A proline in a loop of the target, at the edge of a sheet lined with charged and polar side chains, was the landmark of this site. The target was a sigma 54 modulation/S30EA-like ribosomal protein from Comamonadaceae, and the binder was a nanobody. Every structure here was modelled, and every binding outcome was a prediction rather than a measurement.

Target: MQVQVQTDDHIQGGESLIQWAQQEATTKLARFRDYLTRVEIFFSDTNAGKGGANDKRCVIEARPANHQPLSAQADASKVADAFAAALEKIMRVVGDDQERHRAKQGHETIRTPDGRVPGR

Starting nanobody: QVQLQESGGGLVQPGGSLRLSCAASGFTLNFNQMSWVRQAPGEGREWVSSIIVLRDLPYYADSVKGRFTIARDNVKNTLYLLMDSLKSDDTAVYYCARQNEQDPDEESWGQGTQVTVSS

The predicted pose of the binder on its target:
Amino acid sequence: MQVQVQTDDHIQGGESLIQWAQQEATTKLARFRDYLTRVEIFFSDTNAGKGGANDKRCVIEARPANHQPLSAQADASKVADAFAAALEKIMRVVGDDQERHRAKQGHETIRTPDGRVPGR
Amino acid sequence: QVQLQESGGGLVQPGGSLRLSCAASGFTLNFNQMSWVRQAPGEGREWVSSIIVLRDLPYYADSVKGRFTIARDNVKNTLYLLMDSLKSDDTAVYYCARQNEQDPDEESWGQGTQVTVSS
């Protein structure tokens, strides 16, 4: 599972923000490391650095193999709070998606390999 | 009230092209992942394409890469699927779907539009 962090030109914090977010996401998403191939984290300032309430945004995109991408986002007044909120959302989205795909794989075919139909 | 309305389906010959539209109301496309999902007769639903609208990042299933293009028009609040080089295997009902990235428990689906590829 690869974790990448990007910021727009107006986000402060540099290398320490990037390293912290990579480590936090790797830790919190560790139980999904065999389900996800890639996680991308994007920080932006919705007011281009001019300030204002809830002007920090975090978008998290999680990519399972051969499934649609999963994504979530949050806004807050501090980058750390936006990240924490988006991370909690994406953990739930990934968990629900994993559960749905396990259930669908179990019901993709109504026939067994020997041709018997369950529940007959 | 959130609504998704697909249109642009029809009957087309193999190798032909179609453009599907999904008119959205009750929300703006920003802050959403928008998707096309198809269902062939007697089959489960198959993910076709998604776009993360705020980031303008398109994604495609392997079966449609290079043939299909997902697009949107934020002014018209409309999602598109441009389908080229259509094959009989592309015959399905095509659904537009919305996943709210700020409230992931919110999912919405359109009614679907039929695409039939037959000679």

Numbering ran sequentially along each chain, without an antibody scheme.

Trial 1 changed the binder's glutamine 102 to phenylalanine and glutamate 107 to isoleucine, both in CDR3. Gln102 had hydrogen-bonded to target Gln73 and, through its backbone, Lys89; Glu107 had no lasting partner. All told, the variant was predicted to bind far more weakly than the start. It found no reliable placement, perhaps because phenylalanine cannot reproduce the amide's hydrogen bond, though either edit could have been responsible.

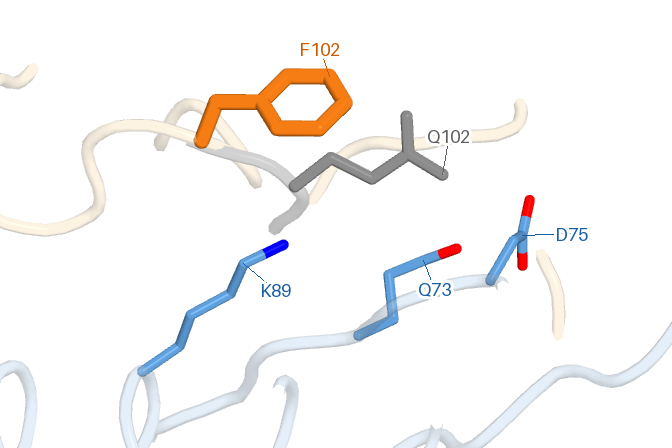
Glutamine 102 to phenylalanine, overlaid on the earlier pose, with the old side chain gray, the new orange, and target Gln73, Asp75 and Lys89 blue. Each close-up shows one of several predicted models, with close polar atoms joined by dashes; a bond that most other predictions lack is treated as absent in the text.

Trial 2 changed arginine 55 to glutamine in CDR2, where the arginine had rested against target Phe42. The edit destabilized the modelled complex. The pose became uncertain, and I suspected that the shorter, neutral side chain covered the aromatic ring less well.

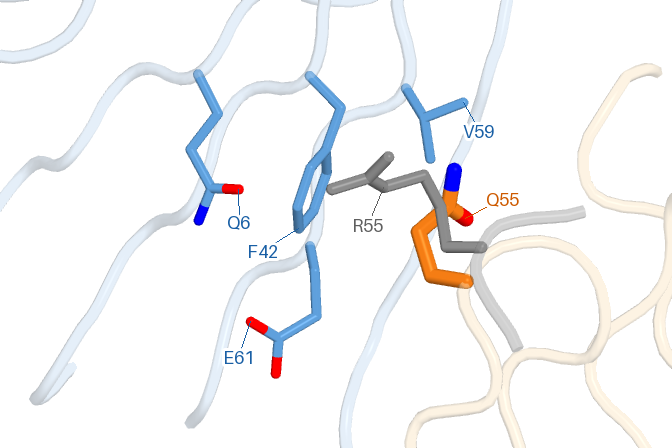
Arginine 55 to glutamine, with target Phe42, Val59 and Glu61.

Trial 3 changed glutamate 101 to histidine and glutamine 102 to leucine. Both had hydrogen-bonded to target Gln73, and Glu101 also bonded to Ser71 and paired backbones with that strand. The pair left the nanobody a much weaker predicted binder. No dependable pose emerged, plausibly because two neighbouring polar contacts were disturbed together.

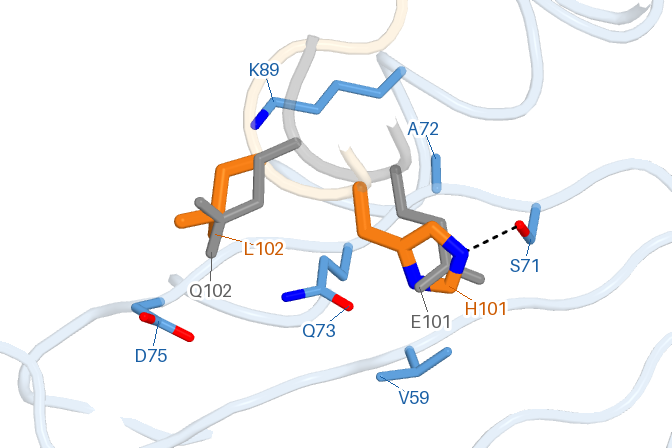
Glutamate 101 to histidine and glutamine 102 to leucine, with target Ser71, Ala72 and Gln73.

Trial 4 changed glutamine 33 to leucine in CDR1 and arginine 55 to valine. Gln33 had hydrogen-bonded to target Gln68, Ser71 and the backbone of Pro69, the landmark proline, while Arg55 touched target Phe42. Overall, predicted binding fell sharply. The model gave no trustworthy placement; leucine's side chain cannot make those bonds, but its share of the loss was not isolated.

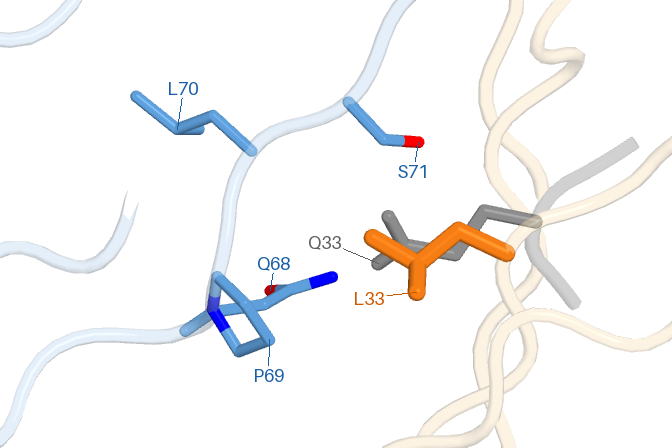
Glutamine 33 to leucine, with target Gln68, Pro69 and Ser71.

Trial 5 changed tyrosine 59 to tryptophan. The tyrosine had lain against target Arg63 and Pro69 and hydrogen-bonded to Glu61. The result was a greatly destabilized complex in the prediction. The pose was unresolved, but the larger ring, lacking a hydroxyl, probably could not satisfy both roles.

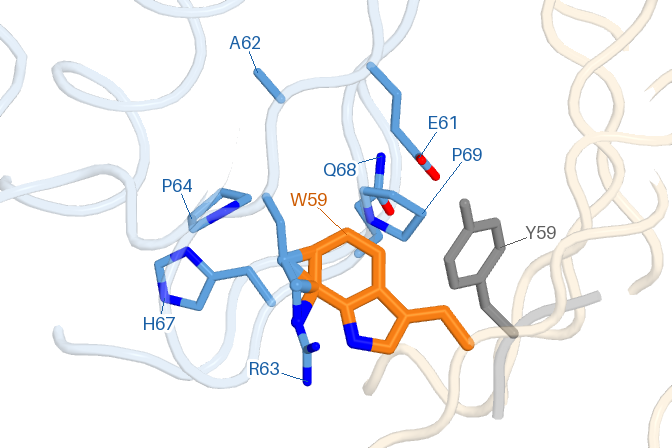
Tyrosine 59 to tryptophan, with target Glu61, Arg63 and Pro69.

Trial 6 changed aspartate 105 to histidine, replacing the salt-bridge partner of target Arg92. This left an about equally good predicted binder, and the start remained the running best. Histidine only grazed target Arg92 and Asp96, and the pose shifted, with binder Arg55 now bridging to target Glu61. The original bridge seemed either dispensable or compensated for.

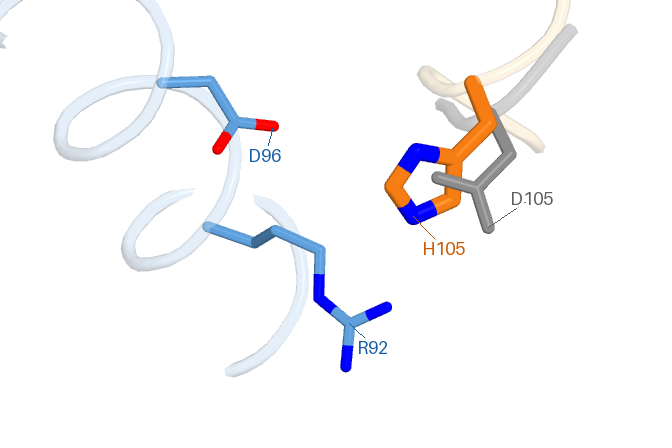
Aspartate 105 to histidine, with target Arg92 and Asp96.

Trial 7 changed phenylalanine 31 to aspartate in CDR1, where the ring had leaned on target Arg57. All told, this variant was predicted to bind far more strongly, and it became the running best. Asp31 formed a salt bridge with that arginine, and binder Tyr59 gained packing against target Glu61. A small carboxylate probably suited this polar patch better than a bulky hydrophobic ring.

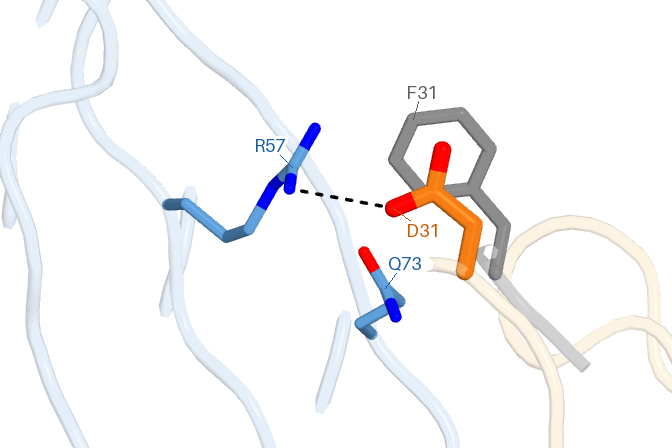
Phenylalanine 31 to aspartate, with target Arg57 and Gln73.

Trial 8 changed glutamine 102 to asparagine, shortening a residue bonded to target Gln73 and Lys89. The edit destabilized the predicted complex. Asn102 kept those contacts, but the pose moved, and although binder Asp31 gained a hydrogen bond to target Gln73, binder Glu101 lost one and Pro104 left target Lys89. The shorter amide apparently held on at its neighbours' expense.

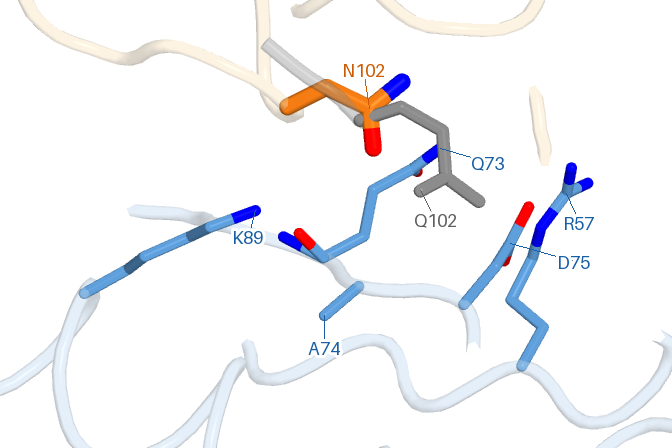
Glutamine 102 to asparagine, with target Gln73 and Lys89.

Trial 9 changed isoleucine 52 to serine and glutamine 99 to serine. Ile52 had covered target Glu61 and Ser71, and Gln99 had hydrogen-bonded to target Gln68. Together they made a far weaker predicted binder. Ser52 bonded to Glu61, but Ser99 had no stable contact, and binder Asp31 lost its salt bridge. The small side chains likely gave up more packing and reach than new contacts restored.

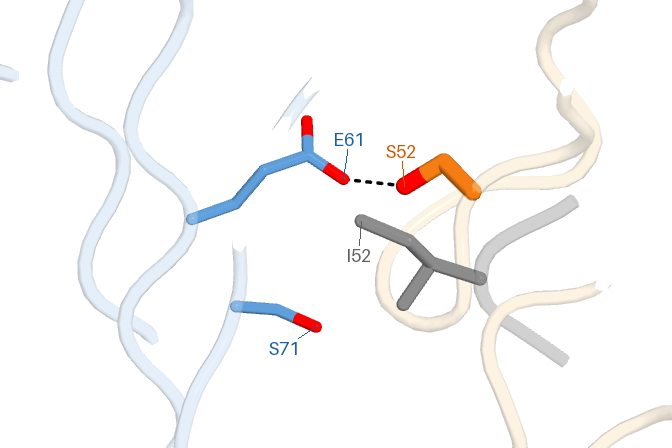
Isoleucine 52 to serine, with target Glu61 and Ser71.

Trial 10 changed aspartate 31 to lysine and serine 35 to threonine. In the running best, Asp31 paired with target Arg57 and Ser35 hydrogen-bonded to target Gln68. This variant was computed to bind much more weakly. Neither replacement held a target contact. Lysine may have been repelled by the arginine, and threonine's methyl may have hindered the hydrogen bond.

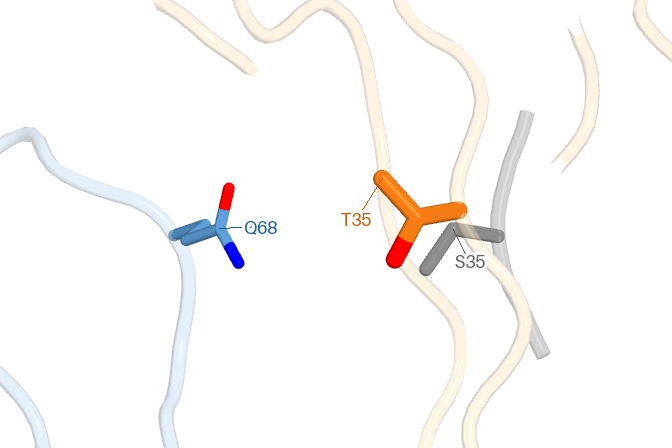
Serine 35 to threonine, with target Gln68.

Trial 11 changed serine 35 to asparagine and arginine 55 to valine. Ser35 had bonded to target Gln68, while Arg55 in this background engaged target Gln6, Glu40 and Phe42. The outcome was a less stable modelled complex. Asn35 scarcely met Gln68. Val55, joined by binder Leu57, contacted Phe42, but that packing presumably could not replace the lost polar interactions.

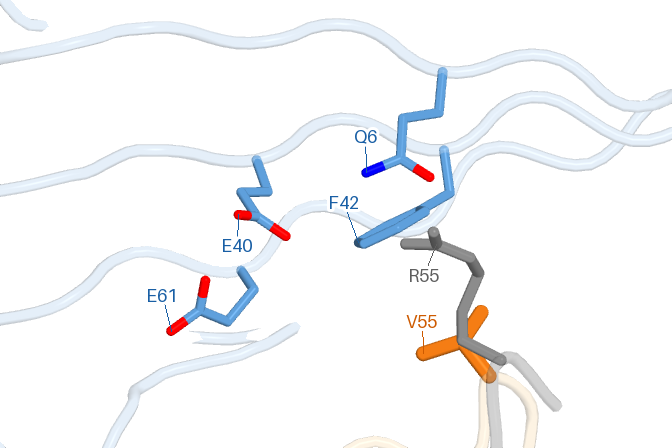
Arginine 55 to valine, with target Gln6, Glu40 and Phe42.

Trial 12 changed leucine 54 to isoleucine in CDR2, where leucine had touched target Arg57. The edit made a stronger predicted binder and was carried forward with Asp31. Ile54 sat against target Val59 instead, suggesting that branching nearer the backbone brought it onto a better hydrophobic partner.

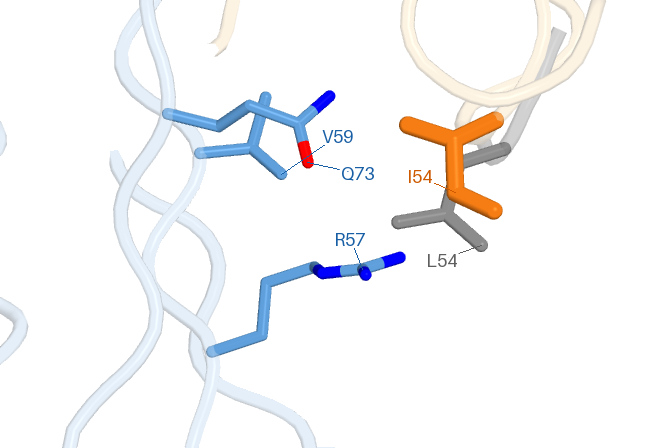
Leucine 54 to isoleucine, with target Arg57 and Val59.

Trial 13 changed serine 35 to asparagine alone, again at the hydrogen bond to target Gln68. On balance, the variant was predicted to bind more weakly. Asn35 only brushed Gln68, the pose shifted, and binder Gln33 and Gln99 lost their bonds to it too. The larger side chain probably crowded this polar cluster.

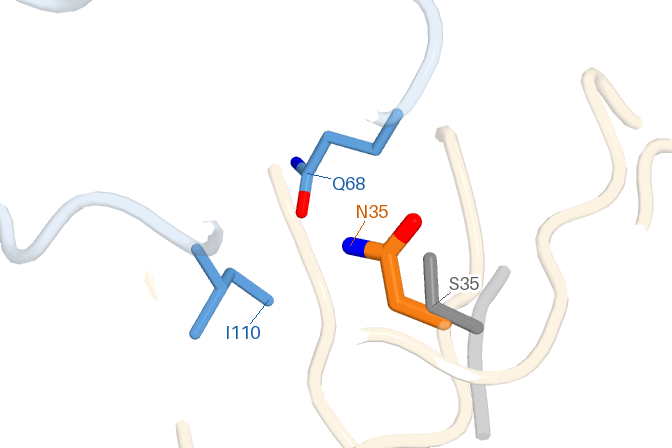
Serine 35 to asparagine, with target Gln68 and Ile110.

Trial 14 changed serine 50 to isoleucine and aspartate 105 to arginine. Ser50 had sat against target Pro69, and Asp105 had paired with target Arg92. The edits severely destabilized the predicted complex. Without a credible pose, I could not distinguish crowding at the proline from repulsion between the arginines.

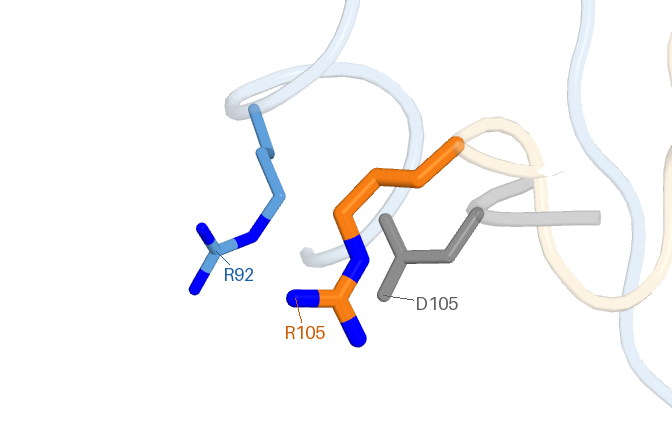
Aspartate 105 to arginine, with target Arg92.

Trial 15 changed aspartate 31 to asparagine and the binder's leucine 57 to arginine. Asp31 had bridged to target Arg57, whereas the leucine hardly reached target Glu40 and Glu61. The pair gave a stronger predicted binder and joined Ile54 in the running best. Asn31 traded its bridge for packing against target Gln73, while binder Arg57 formed a salt bridge with target Glu40. That new pairing may have outweighed the lost one, but neither edit was tried alone.

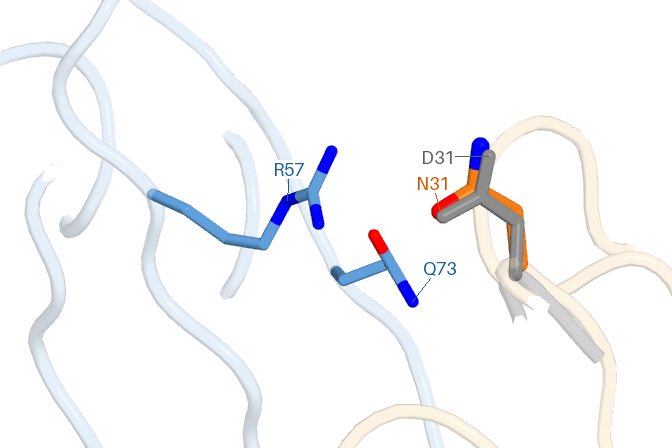
Aspartate 31 to asparagine, with target Arg57 and Gln73.

Trial 16 changed tyrosine 59 to leucine and glutamate 101 to threonine. Tyr59 had hydrogen-bonded to target Glu61, and Glu101 to target Ser71 and Gln73. Taken together, the edits weakened predicted binding. Both replacements preserved the packing, but the bonds to Glu61 and Ser71 disappeared, along with others nearby. Packing alone seemed insufficient here.

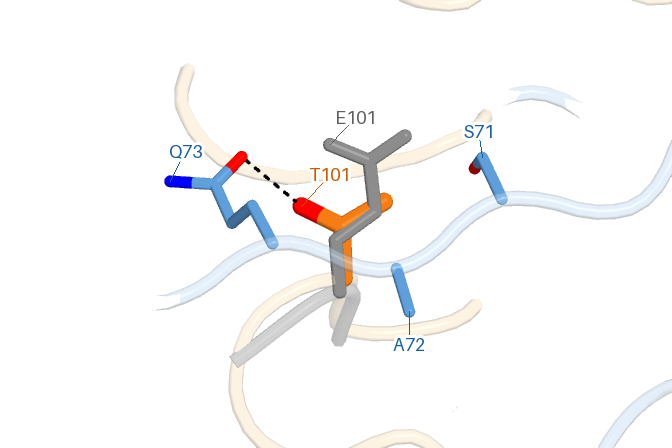
Glutamate 101 to threonine, with target Ser71, Ala72 and Gln73.

Trial 17 changed glutamate 101 to threonine alone, where it lay along target Ser71, Ala72 and Gln73. The modelled complex was about as stable as before, so the running best kept glutamate. Thr101 retained the packing, backbone pairing and hydrogen bond to Gln73, which pointed to the tyrosine edit as the likely cost in trial 16. Binder Gln33, Ser35 and Gln99 lost their bonds to target Gln68, and the contacts did not explain why that was tolerated.

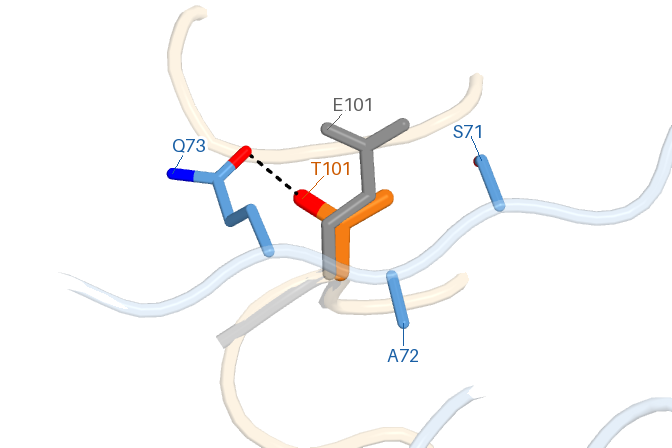
Glutamate 101 to threonine alone, with target Ser71, Ala72 and Gln73.

Trial 18 changed arginine 55 to lysine. By then the arginine lay across target Phe42 and Val59 and formed a salt bridge with Glu61. The edit left a far weaker predicted binder. Lysine merely skimmed target Glu40 and Phe42, suggesting that the position depended on the reach and flat guanidinium of arginine, beyond its charge.

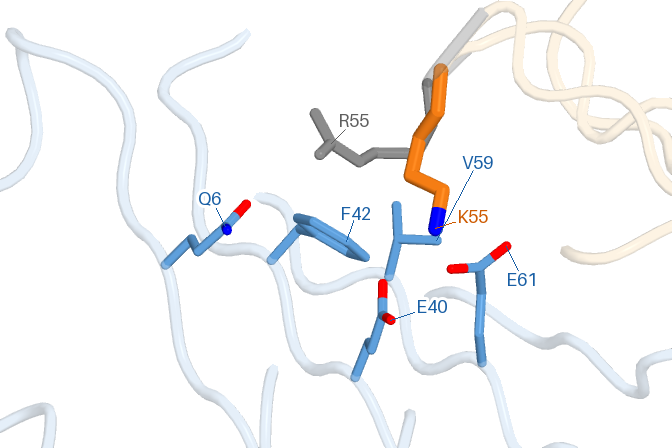
Arginine 55 to lysine, with target Glu40, Phe42, Val59 and Glu61.

The best design overall came from trial 15 and was predicted to bind far more strongly than the start, with a confidently modelled interface. Its net edits were phenylalanine 31 to asparagine, leucine 54 to isoleucine and leucine 57 to arginine.

Final nanobody: QVQLQESGGGLVQPGGSLRLSCAASGFTLNNNQMSWVRQAPGEGREWVSSIIVIRDRPYYADSVKGRFTIARDNVKNTLYLLMDSLKSDDTAVYYCARQNEQDPDEESWGQGTQVTVSS

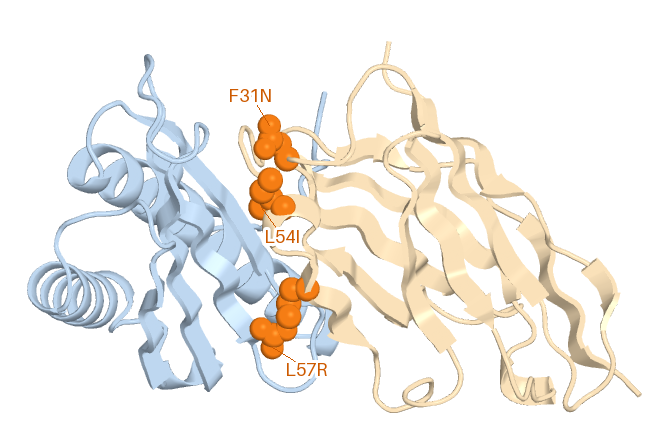
The final complex, with the target pale blue, the binder pale orange and side chains differing from the start as orange spheres.

The predictions favored a binder that surrounded target Pro69 with Gln33, Trp47, a small Ser50 and Tyr59, whose hydroxyl also reached target Glu61. Gln33, Ser35 and Gln99 supplied polar partners for target Gln68. Across the sheet, the preferred design used isoleucines at binder positions 52 and 54 for packing, and arginines at 55 and 57 facing target Phe42, Glu61 and Glu40. Binder position 31 did best with a small acidic or neutral polar side chain. Along target Gln73, the models favored glutamine at 102 and backbone pairing at 101, where glutamate or threonine served; position 105 accepted aspartate or histidine.

Single edits argued against replacing binder Arg55, even with lysine, enlarging Ser35 or Tyr59, or shortening Gln102. With less certainty, paired edits warned against positive charge at binder positions 31 and 105, hydrophobic side chains at 33 and 102, bulk at 50, leucine at 59, and trimming 52 and 99 to serine.